# An antibody Fv against a bacterial nucleotidyltransferase domain

The target is a bacterial polymerase beta nucleotidyltransferase domain-containing protein: MAIEERIRRQIMEIMRKNPEVLRVTLFGSRARGDESARSDIDLAVKAPALSQRKWLELVMSLEQMDTLLPIDVVRWEEAPTDLKSKITQEGKVLYERS

The starting binder is an antibody Fv: VH: QVQLQESGPGLVKPSETLSLTCTVSGFSISYGVWHWVRQAPGKGLEWLGVISGGGSTLYNTPFTSRLTISVDTSKNQFSLKLSSVTAADTAVYYCARTASYGSLHWGQGTLVTVSS VL: EIVLTQSPDFQSVTPKEKVTITCRASQSVEKDLHWYQQKPDQSPKLLIKHANILQSGIPSRFSGSGSGTDFTLTINSLEAEDAATYYCQQSDSALITFGQGTKLEIK

In silico complex, binder last:
């Protein structure tokens, strides 16, 4: 419902290739349940150990997933305080490494 | 409706620093990645580098010693500084955002001329 | 660095003819290749994304094909307004690159 299974599979495939990623959280309208069919997919990614280059490669991999929906990616460690509060209040964990 | 608008001096003297700002509206710069691309008159497109909202950067190899890209999330802006410019740095400078499938959404472009 | 080589560099074309422009990548970019049209004094305009997805608002005479290393932009019946320079761009790497460009003129 919130995220199409085909998109979820692509996220899992990308995470399998990036063992330093600790958590991916869905937020925004799709996490609240008030989205339209064309609403953005908002992702917060926790990956404190990624180098700058690996982070940019990861963001671009997520942004170019096979979908027409806009993919909005923010790094949890770099998110502004207001945005961290929003993610905490409404976020829905899609992936978490044990 | 994401809008990107370049601003800065249109004329820069040789050996000085070229400085440009891209103002983003309709979207938060904290998400995604933000590019600078340039095009010398009559020439092709040349990618300069990219920055994330948190300040992670990657520069095209020829520019690593002269180029600094920075972000100011409070102003929703990102900036370019290119030091020690010559006439070869005369170009239209574009800011851009990565969009669907990895394509680019472009700003308007601004001409910068390096001349005495 | 992924080098994109376009062919031809320049072509003078009669209206209504079919035009084919190629882009060859130095290594596989899968389908992470995009095509832009640029007219004088304008920003590049996205035509085709992901090798073959036509951007909204672009005339259907434009199409794209290919994957891996070999890609083609096709204009099925050239119109005068299609006189422009065309670029391919890959996004398979964070170090994005462009082809050198193909300039089309009308005879």
């Amino acid at each position: 419902m919130a995220i199409e299974e085909r998109i979820r599979r692509q996220i899992m495939e990308i995470m399998r290739k990036n063992p330093e990623v600790l958590r991916v959280t869905l937020f925004g309208s799709r996490a609240r349940g008030d989205e339209s069919a064309r609403s953005d997919i908002d992702l917060a990614v926790k990956a404190p150990a990624l180098s700058q280059r690996k982070w940019l490669e990861l963001v671009m991999s997520l942004e170019q997933m096979d979908t027409l929906l806009p993919i909005d990616v923010v790094r949890w460690e770099e998110a502004p305080t207001d945005l961290k509060s929003k993610i905490t209040q409404e976020g829905k964990v899609l992936y978490e490494r044990s | 409706q994401v809008q990107l608008q370049e601003s800065g001096p249109g004329l820069v003297k040789p050996s000085e620093t070229l400085s440009l700002t891209c103002t983003v509206s309709g979207f938060s710069i904290s998400y995604g990645v933000w590019h600078w691309v340039r095009q010398a008159p009559g020439k092709g497109l040349e990618w300069l580098g990219v920055i994330s909202g948190g300040g992670s950067t990657l520069y095209n190899t020829p520019f690593t010693s002269r180029l600094t890209i920075s972000v100011d999330t409070s102003k929703n802006q990102f900036s370019l500084k290119l030091s020690s410019v010559t006439a070869a740095d005369t170009a239209v400078y574009y800011c851009a955002r990565t969009a669907s499938y990895g394509s680019l959404h472009w700003g308007q472009g601004t001409l910068v001329t390096v001349s005495s | 660095e992924i080098v994109l080589t376009q062919s031809p560099d320049f072509q003078s074309v009669t209206p209504k003819e079919k035009v084919t422009i190629t882009c060859r990548a130095s290594q596989s970019v899968e389908k992470d290749l995009h095509w832009y049209q640029q007219k004088p004094d304008q920003s590049p305009k996205l035509l085709i994304k992901h090798a073959n997805i036509l951007q909204s608002g672009i005339p259907s005479r434009f199409s794209g094909s290919g994957s891996g290393t070999d890609f083609t932009l096709t204009i099925n019946s050239l119109e005068a307004e299609d006189a422009a320079t065309y670029y391919c761009q890959q996004s398979d790497s964070a170090l994005i690159t462009f082809g050198q460009g193909t300039k089309l003129e009308i005879k």

The site spans a target helix from Gln52 to Gln64, a loop from Met65 to Leu68, and a strand from Asp72 to Arg75. VH meets all three, while VL meets the helix. Numbering runs sequentially along each chain. All structures and binding effects here are computed, not measured.

## Target Gln64 and the VH loops

The first design mutates VL serine 91 to glycine. In this model, the binder appears far worse at binding than the starting design. The backbone hydrogen bond to target Gln64 survives, but the side-chain bond disappears, as does the bond from VH Thr57 to target Gln52. New contacts elsewhere apparently fail to compensate, and the start remains the running best.

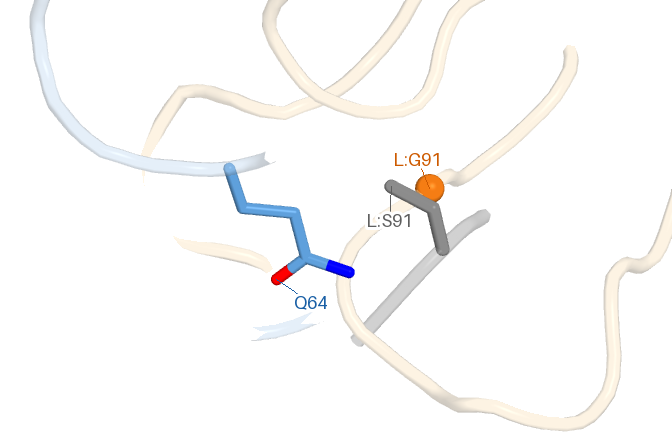
VL serine 91 to glycine beside target Gln64, with the old side chain gray, the new orange and target residues blue. The close-ups each come from a single predicted structure, whose polar contacts are dashed; only those that persist from model to model count as bonds in the text.

The binder is next changed by VH phenylalanine 27 to isoleucine and VH serine 56 to lysine. Severe impairment of binding is predicted. Originally the ring rests against target Asp72, and the serine against target Gln52 and Leu56. The variant has no reliable placement, so neither mutation can be singled out.

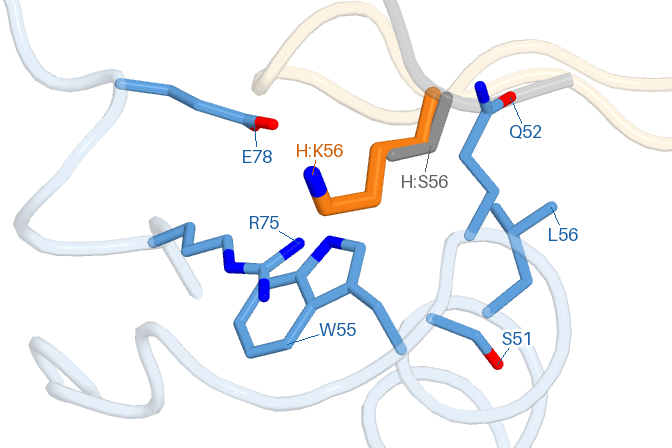
VH serine 56 to lysine, overlaid on the earlier pose near target Gln52 and Leu56.

With VH valine 33 to isoleucine and VH leucine 58 to lysine, predicted binding deteriorates sharply. The valine lies against target Leu56 and Val59, while the leucine grazes target Arg53. No dependable pose emerges; crowding by isoleucine and repulsion between lysine and arginine are both possible causes.

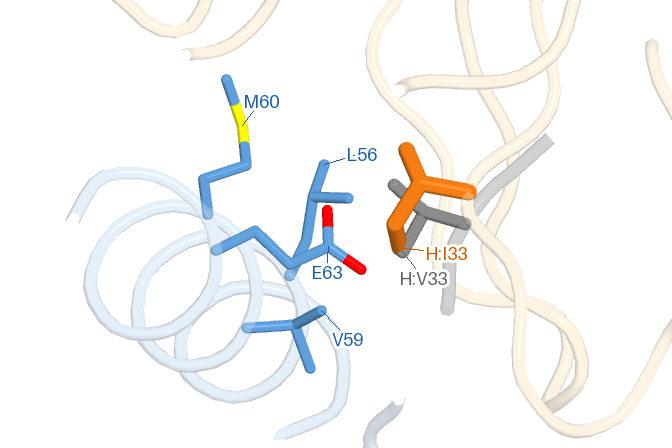
VH valine 33 to isoleucine, with target Leu56, Val59 and Met60.

Mutating VH glycine 32 to tyrosine and VH threonine 98 to arginine leaves modelled binding much weaker. The glycine makes a backbone-to-backbone hydrogen bond with target Val73, and the threonine contacts target Glu63. The larger residues may lack room, though the resulting pose is too uncertain to tell.

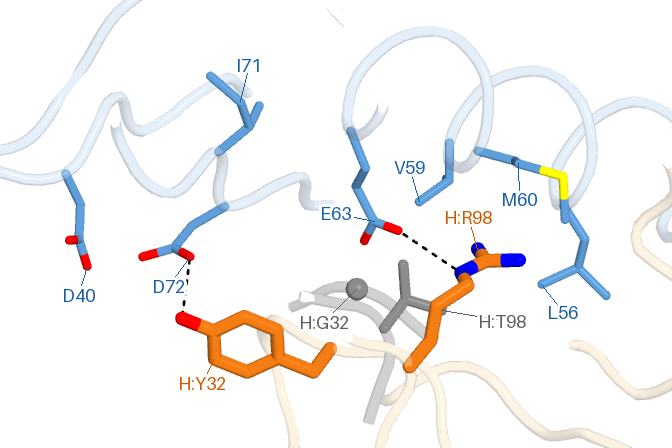
VH glycine 32 to tyrosine and threonine 98 to arginine, with target Glu63, Ile71 and Asp72.

Another design introduces VH tyrosine 31 to glycine and VH tyrosine 101 to lysine. What follows is a large predicted loss of binding. VH Tyr31 normally covers target Phe27, Asp72, Val73 and Val74, while VH Tyr101 lies along target Asp66, Thr67 and Leu68. Without both rings, the binder finds no convincing position.

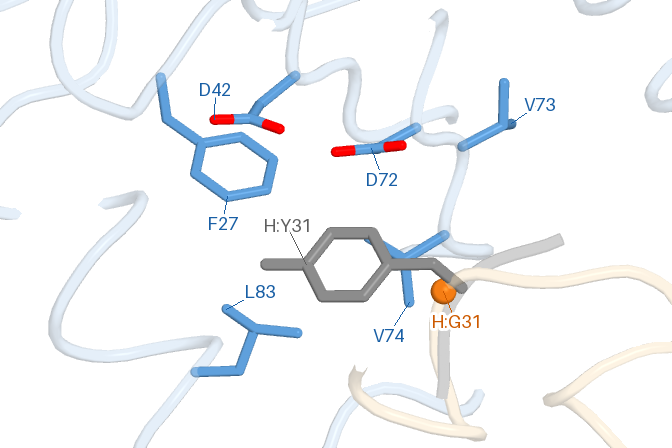
VH tyrosine 31 to glycine, overlaid on the earlier pose near target Phe27, Asp72, Val73 and Val74.

For VH serine 56 to leucine with VH threonine 98 to tyrosine, binding is expected to deteriorate greatly. Both replace small hydroxyl-bearing residues against the target helix, near Gln52 and Glu63 respectively. Added bulk is a plausible problem, but there is no trustworthy pose to confirm it.

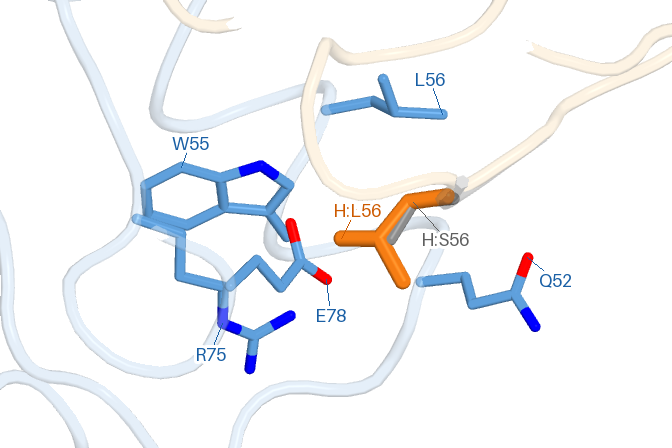
VH serine 56 to leucine, overlaid on the earlier pose near target Gln52, Trp55 and Leu56.

## Along the target's helix, loop and strand

In this model, VH leucine 58 to aspartate with VL aspartate 92 to isoleucine appears to leave binding about the same. The new aspartate forms a salt bridge with target Arg53, while VL position 92 still only brushes the helix. The cost of stripping water from the charges may offset their attraction. Neither mutation is kept.

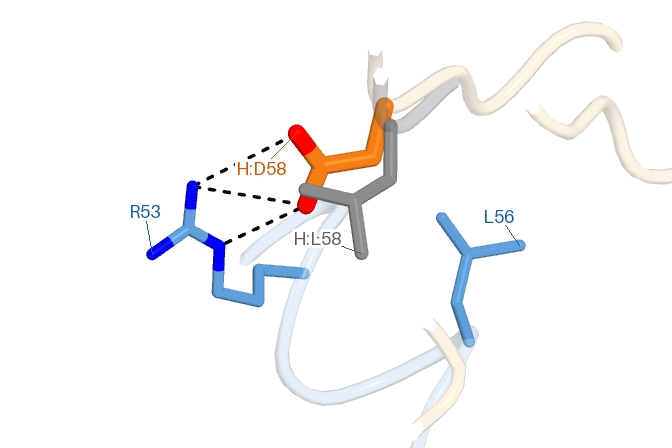
VH leucine 58 to aspartate, with target Arg53 and Leu56.

The binder is changed by VH glycine 102 to asparagine alone. The computed result is impaired binding. Where glycine has little contact, asparagine meets target Met60 and Gln64 and hydrogen-bonds to the Met60 backbone. However, VH Gly32 loses its bond to target Val73, and VH Tyr31 loses its packing against target Val73 and Val74. The gain at the helix seems to cost more at the strand.

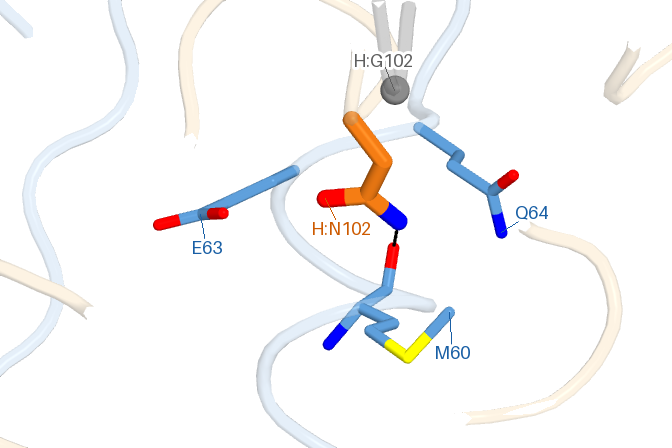
VH glycine 102 to asparagine, with target Met60, Glu63 and Gln64.

For VH tyrosine 101 to lysine with VL serine 93 to histidine, predicted binding deteriorates. Lysine forms a salt bridge with target Asp66 and bonds to the target Met65 backbone, but gives up tyrosine's packing along the loop and its bond to target Thr67. Histidine makes little contact. Charge pairing may therefore be a poor substitute for the ring, although the mutations are not separated.

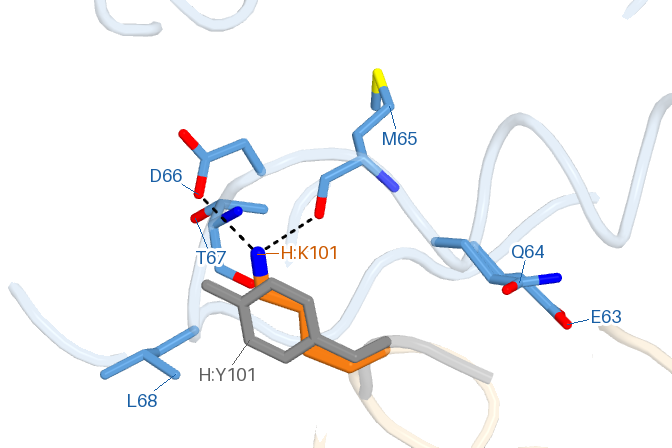
VH tyrosine 101 to lysine, with target Met65, Asp66, Thr67 and Leu68.

Mutating VH serine 30 to tyrosine and VH serine 52 to valine leaves the modelled binder far worse at binding. Both serines are marginal contacts. Tyrosine reaches target Val74, Pro80 and Leu83 and bonds to the backbone of target Glu78 and Ala79, while valine meets target Leu56. Yet the bond between VH Gly32 and target Val73 is again among the losses, suggesting that it matters more than the added surface.

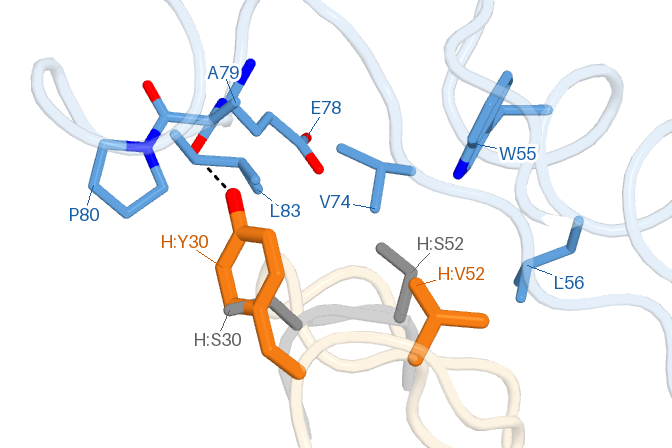
VH serine 30 to tyrosine and serine 52 to valine, with target Leu56, Val74, Glu78 and Pro80.

The next design carries VH phenylalanine 27 to asparagine and VH tyrosine 31 to arginine. A steep fall in predicted binding follows. Two rings against target Asp72 become polar side chains, and no reliable complex results. Despite that acidic residue, the strand seems to favor aromatic cover.

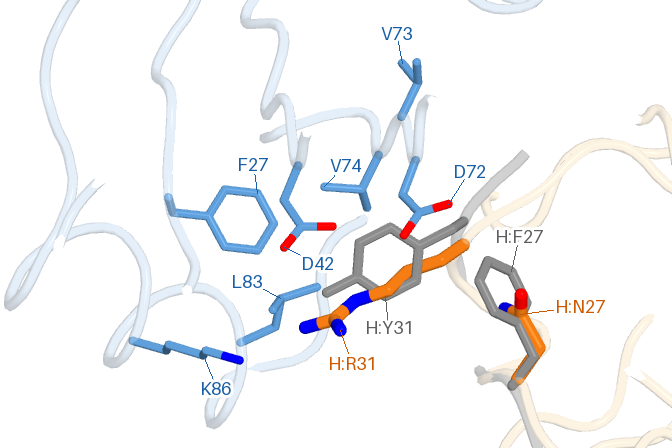
VH phenylalanine 27 to asparagine and tyrosine 31 to arginine, overlaid on the earlier pose near target Phe27, Asp72 and Val74.

## The CDR3 loops and the target helix

For VH isoleucine 51 to valine with VL serine 93 to tryptophan, predicted binding improves. VH position 51 only skims target Leu56 before and after. Tryptophan rests against target Ser61, whereas serine scarcely reaches the helix, making it the likelier, though unproven, contributor. VH Tyr31 loses its packing against target Val73, but the neighboring backbone bond holds. Both mutations enter the running best.

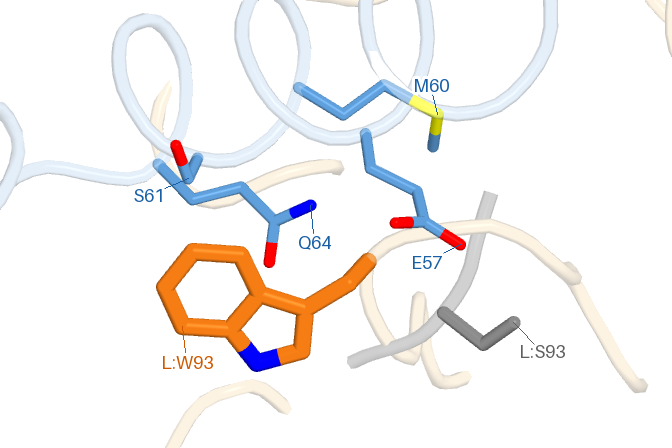
VL serine 93 to tryptophan, with target Glu57, Met60 and Ser61.

On this background, VH tyrosine 101 to asparagine with VL serine 91 to phenylalanine leaves modelled binding far weaker. Phenylalanine trades serine's hydrogen bond for packing against target Met60 and Gln64. Asparagine abandons the target loop from Asp66 to Leu68, which may explain the loss, although a poor fit of phenylalanine cannot be excluded.

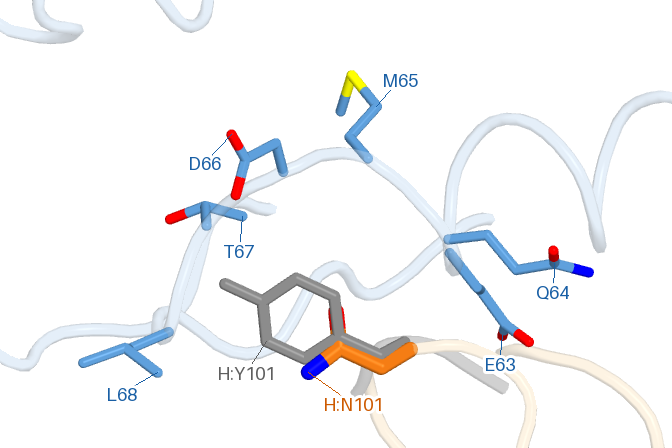
VH tyrosine 101 to asparagine, with target Asp66, Thr67 and Leu68.

The running best is changed by VL serine 91 to leucine alone. What follows is a predicted enhancement of binding. Leucine lies against target Met60 and bonds to target Gln64 through its backbone. VH Val50 shifts from target Leu56 to Met60, VL Asp32 gains a bond to target Gln64, and VH Tyr31 regains target Val73, though VH Gly54 loses its bond to target Glu78. The serine hydroxyl thus seems dispensable when its replacement, unlike glycine, helps bury the nonpolar methionine. The mutation is carried forward.

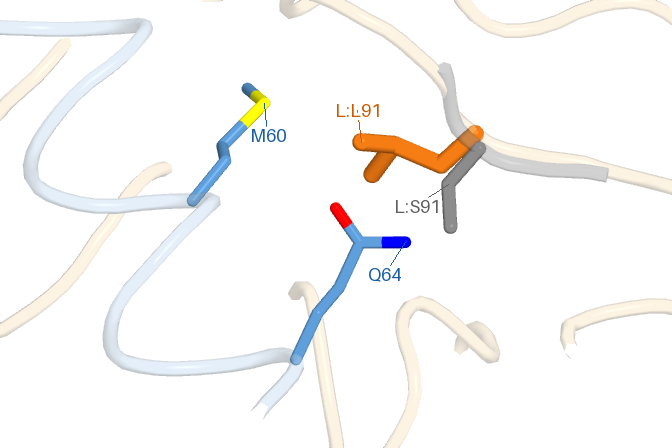
VL serine 91 to leucine, with target Met60 and Gln64.

## The CDR1 loops

For the VH tyrosine 31 to aspartate variant, computed binding deteriorates drastically. In the running best, this ring spans target Phe27, Asp72, Val73, Val74 and Leu83. Aspartate yields no credible pose, probably because it removes that broad packing and brings a like charge near target Asp72.

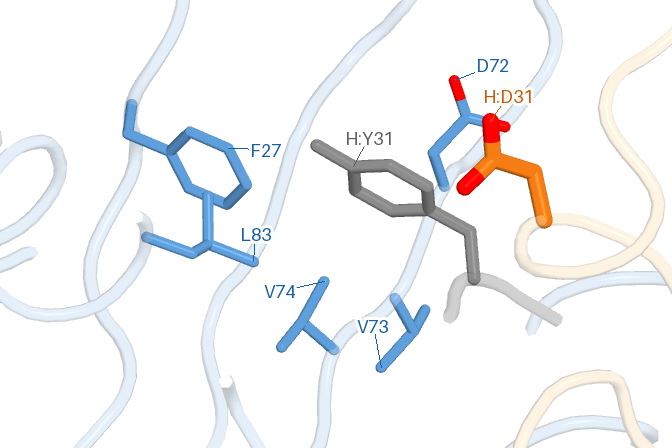
VH tyrosine 31 to aspartate, with target Phe27, Asp72, Val73, Val74 and Leu83.

In this model, VL aspartate 32 to tyrosine appears to leave binding essentially no better or worse. Aspartate's hydrogen bond to target Gln64 gives way to packing against that residue and a bond to its backbone. The exchange looks even, and the running best keeps aspartate.

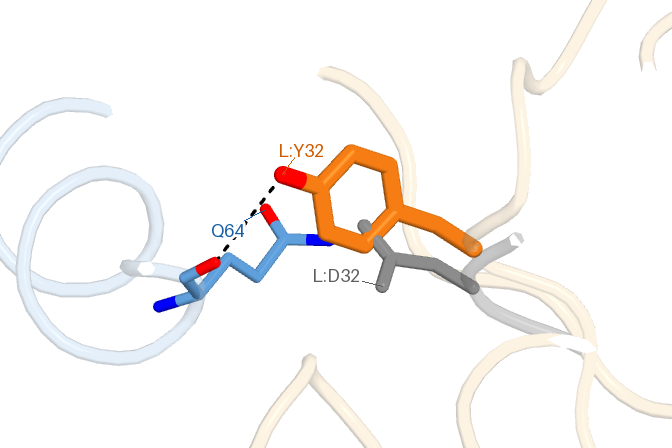
VL aspartate 32 to tyrosine, with target Gln64.

The binder is changed by VH serine 30 to glutamate and VH valine 33 to alanine. Major impairment of binding is predicted. Alanine shortens a side chain that contacts target Val59 and Met60, while glutamate adds charge near nonpolar target Val74 and Pro80. Either could be costly, and the uncertain pose cannot distinguish them.

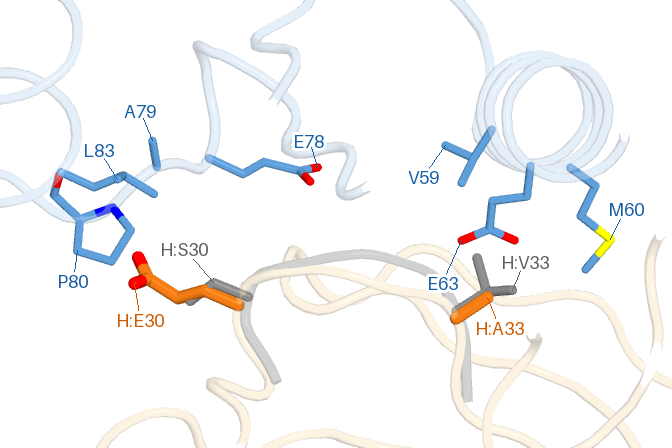
VH serine 30 to glutamate and valine 33 to alanine, overlaid on the earlier pose near target Val59, Met60 and Pro80.

## The whole interface

The best design combines VH isoleucine 51 to valine, VL serine 91 to leucine and VL serine 93 to tryptophan. Its interface is confidently modelled, and it is predicted to bind far better than the start.

Its sequence is: VH: QVQLQESGPGLVKPSETLSLTCTVSGFSISYGVWHWVRQAPGKGLEWLGVVSGGGSTLYNTPFTSRLTISVDTSKNQFSLKLSSVTAADTAVYYCARTASYGSLHWGQGTLVTVSS VL: EIVLTQSPDFQSVTPKEKVTITCRASQSVEKDLHWYQQKPDQSPKLLIKHANILQSGIPSRFSGSGSGTDFTLTINSLEAEDAATYYCQQLDWALITFGQGTKLEIK

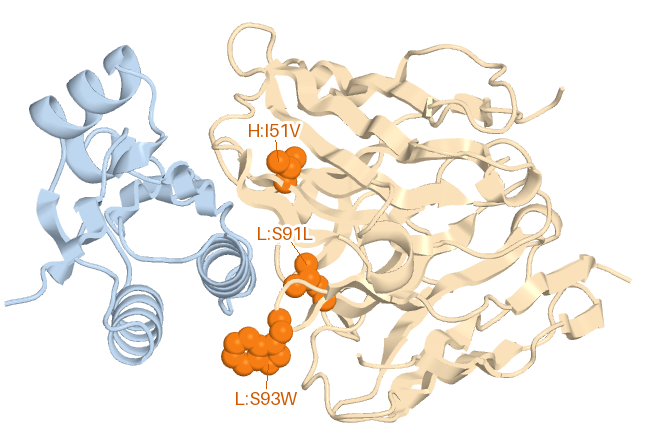
The final complex, with the target pale blue, the binder pale orange and side chains that differ from the start as orange spheres.

At the target strand, the predictions favor an aromatic residue at VH 31 beside an intact backbone bond from VH Gly32 to target Val73. VH Phe27 and the salt-bridging VH Arg97 accompany them at target Asp72. At the target loop, they favor tyrosine at VH 101, which both packs and hydrogen-bonds.

Along the helix, they favor nonpolar contact: leucine at VL 91 joins VH Val33 and Val50 around target Met60. Tryptophan at VL 93, tested only alongside VH Val51, lies against target Glu57 in the final complex. Target Gln64 accepts either aspartate or tyrosine at VL 32.

The predictions disfavor removing the VH aromatic rings, stripping the side chain from VL 91, and adding contacts at the expense of the strand's backbone bond. Designs that enlarge VH 56 or 98 also fare badly, though only paired mutations test this, and neither design with a new salt bridge improves predicted binding.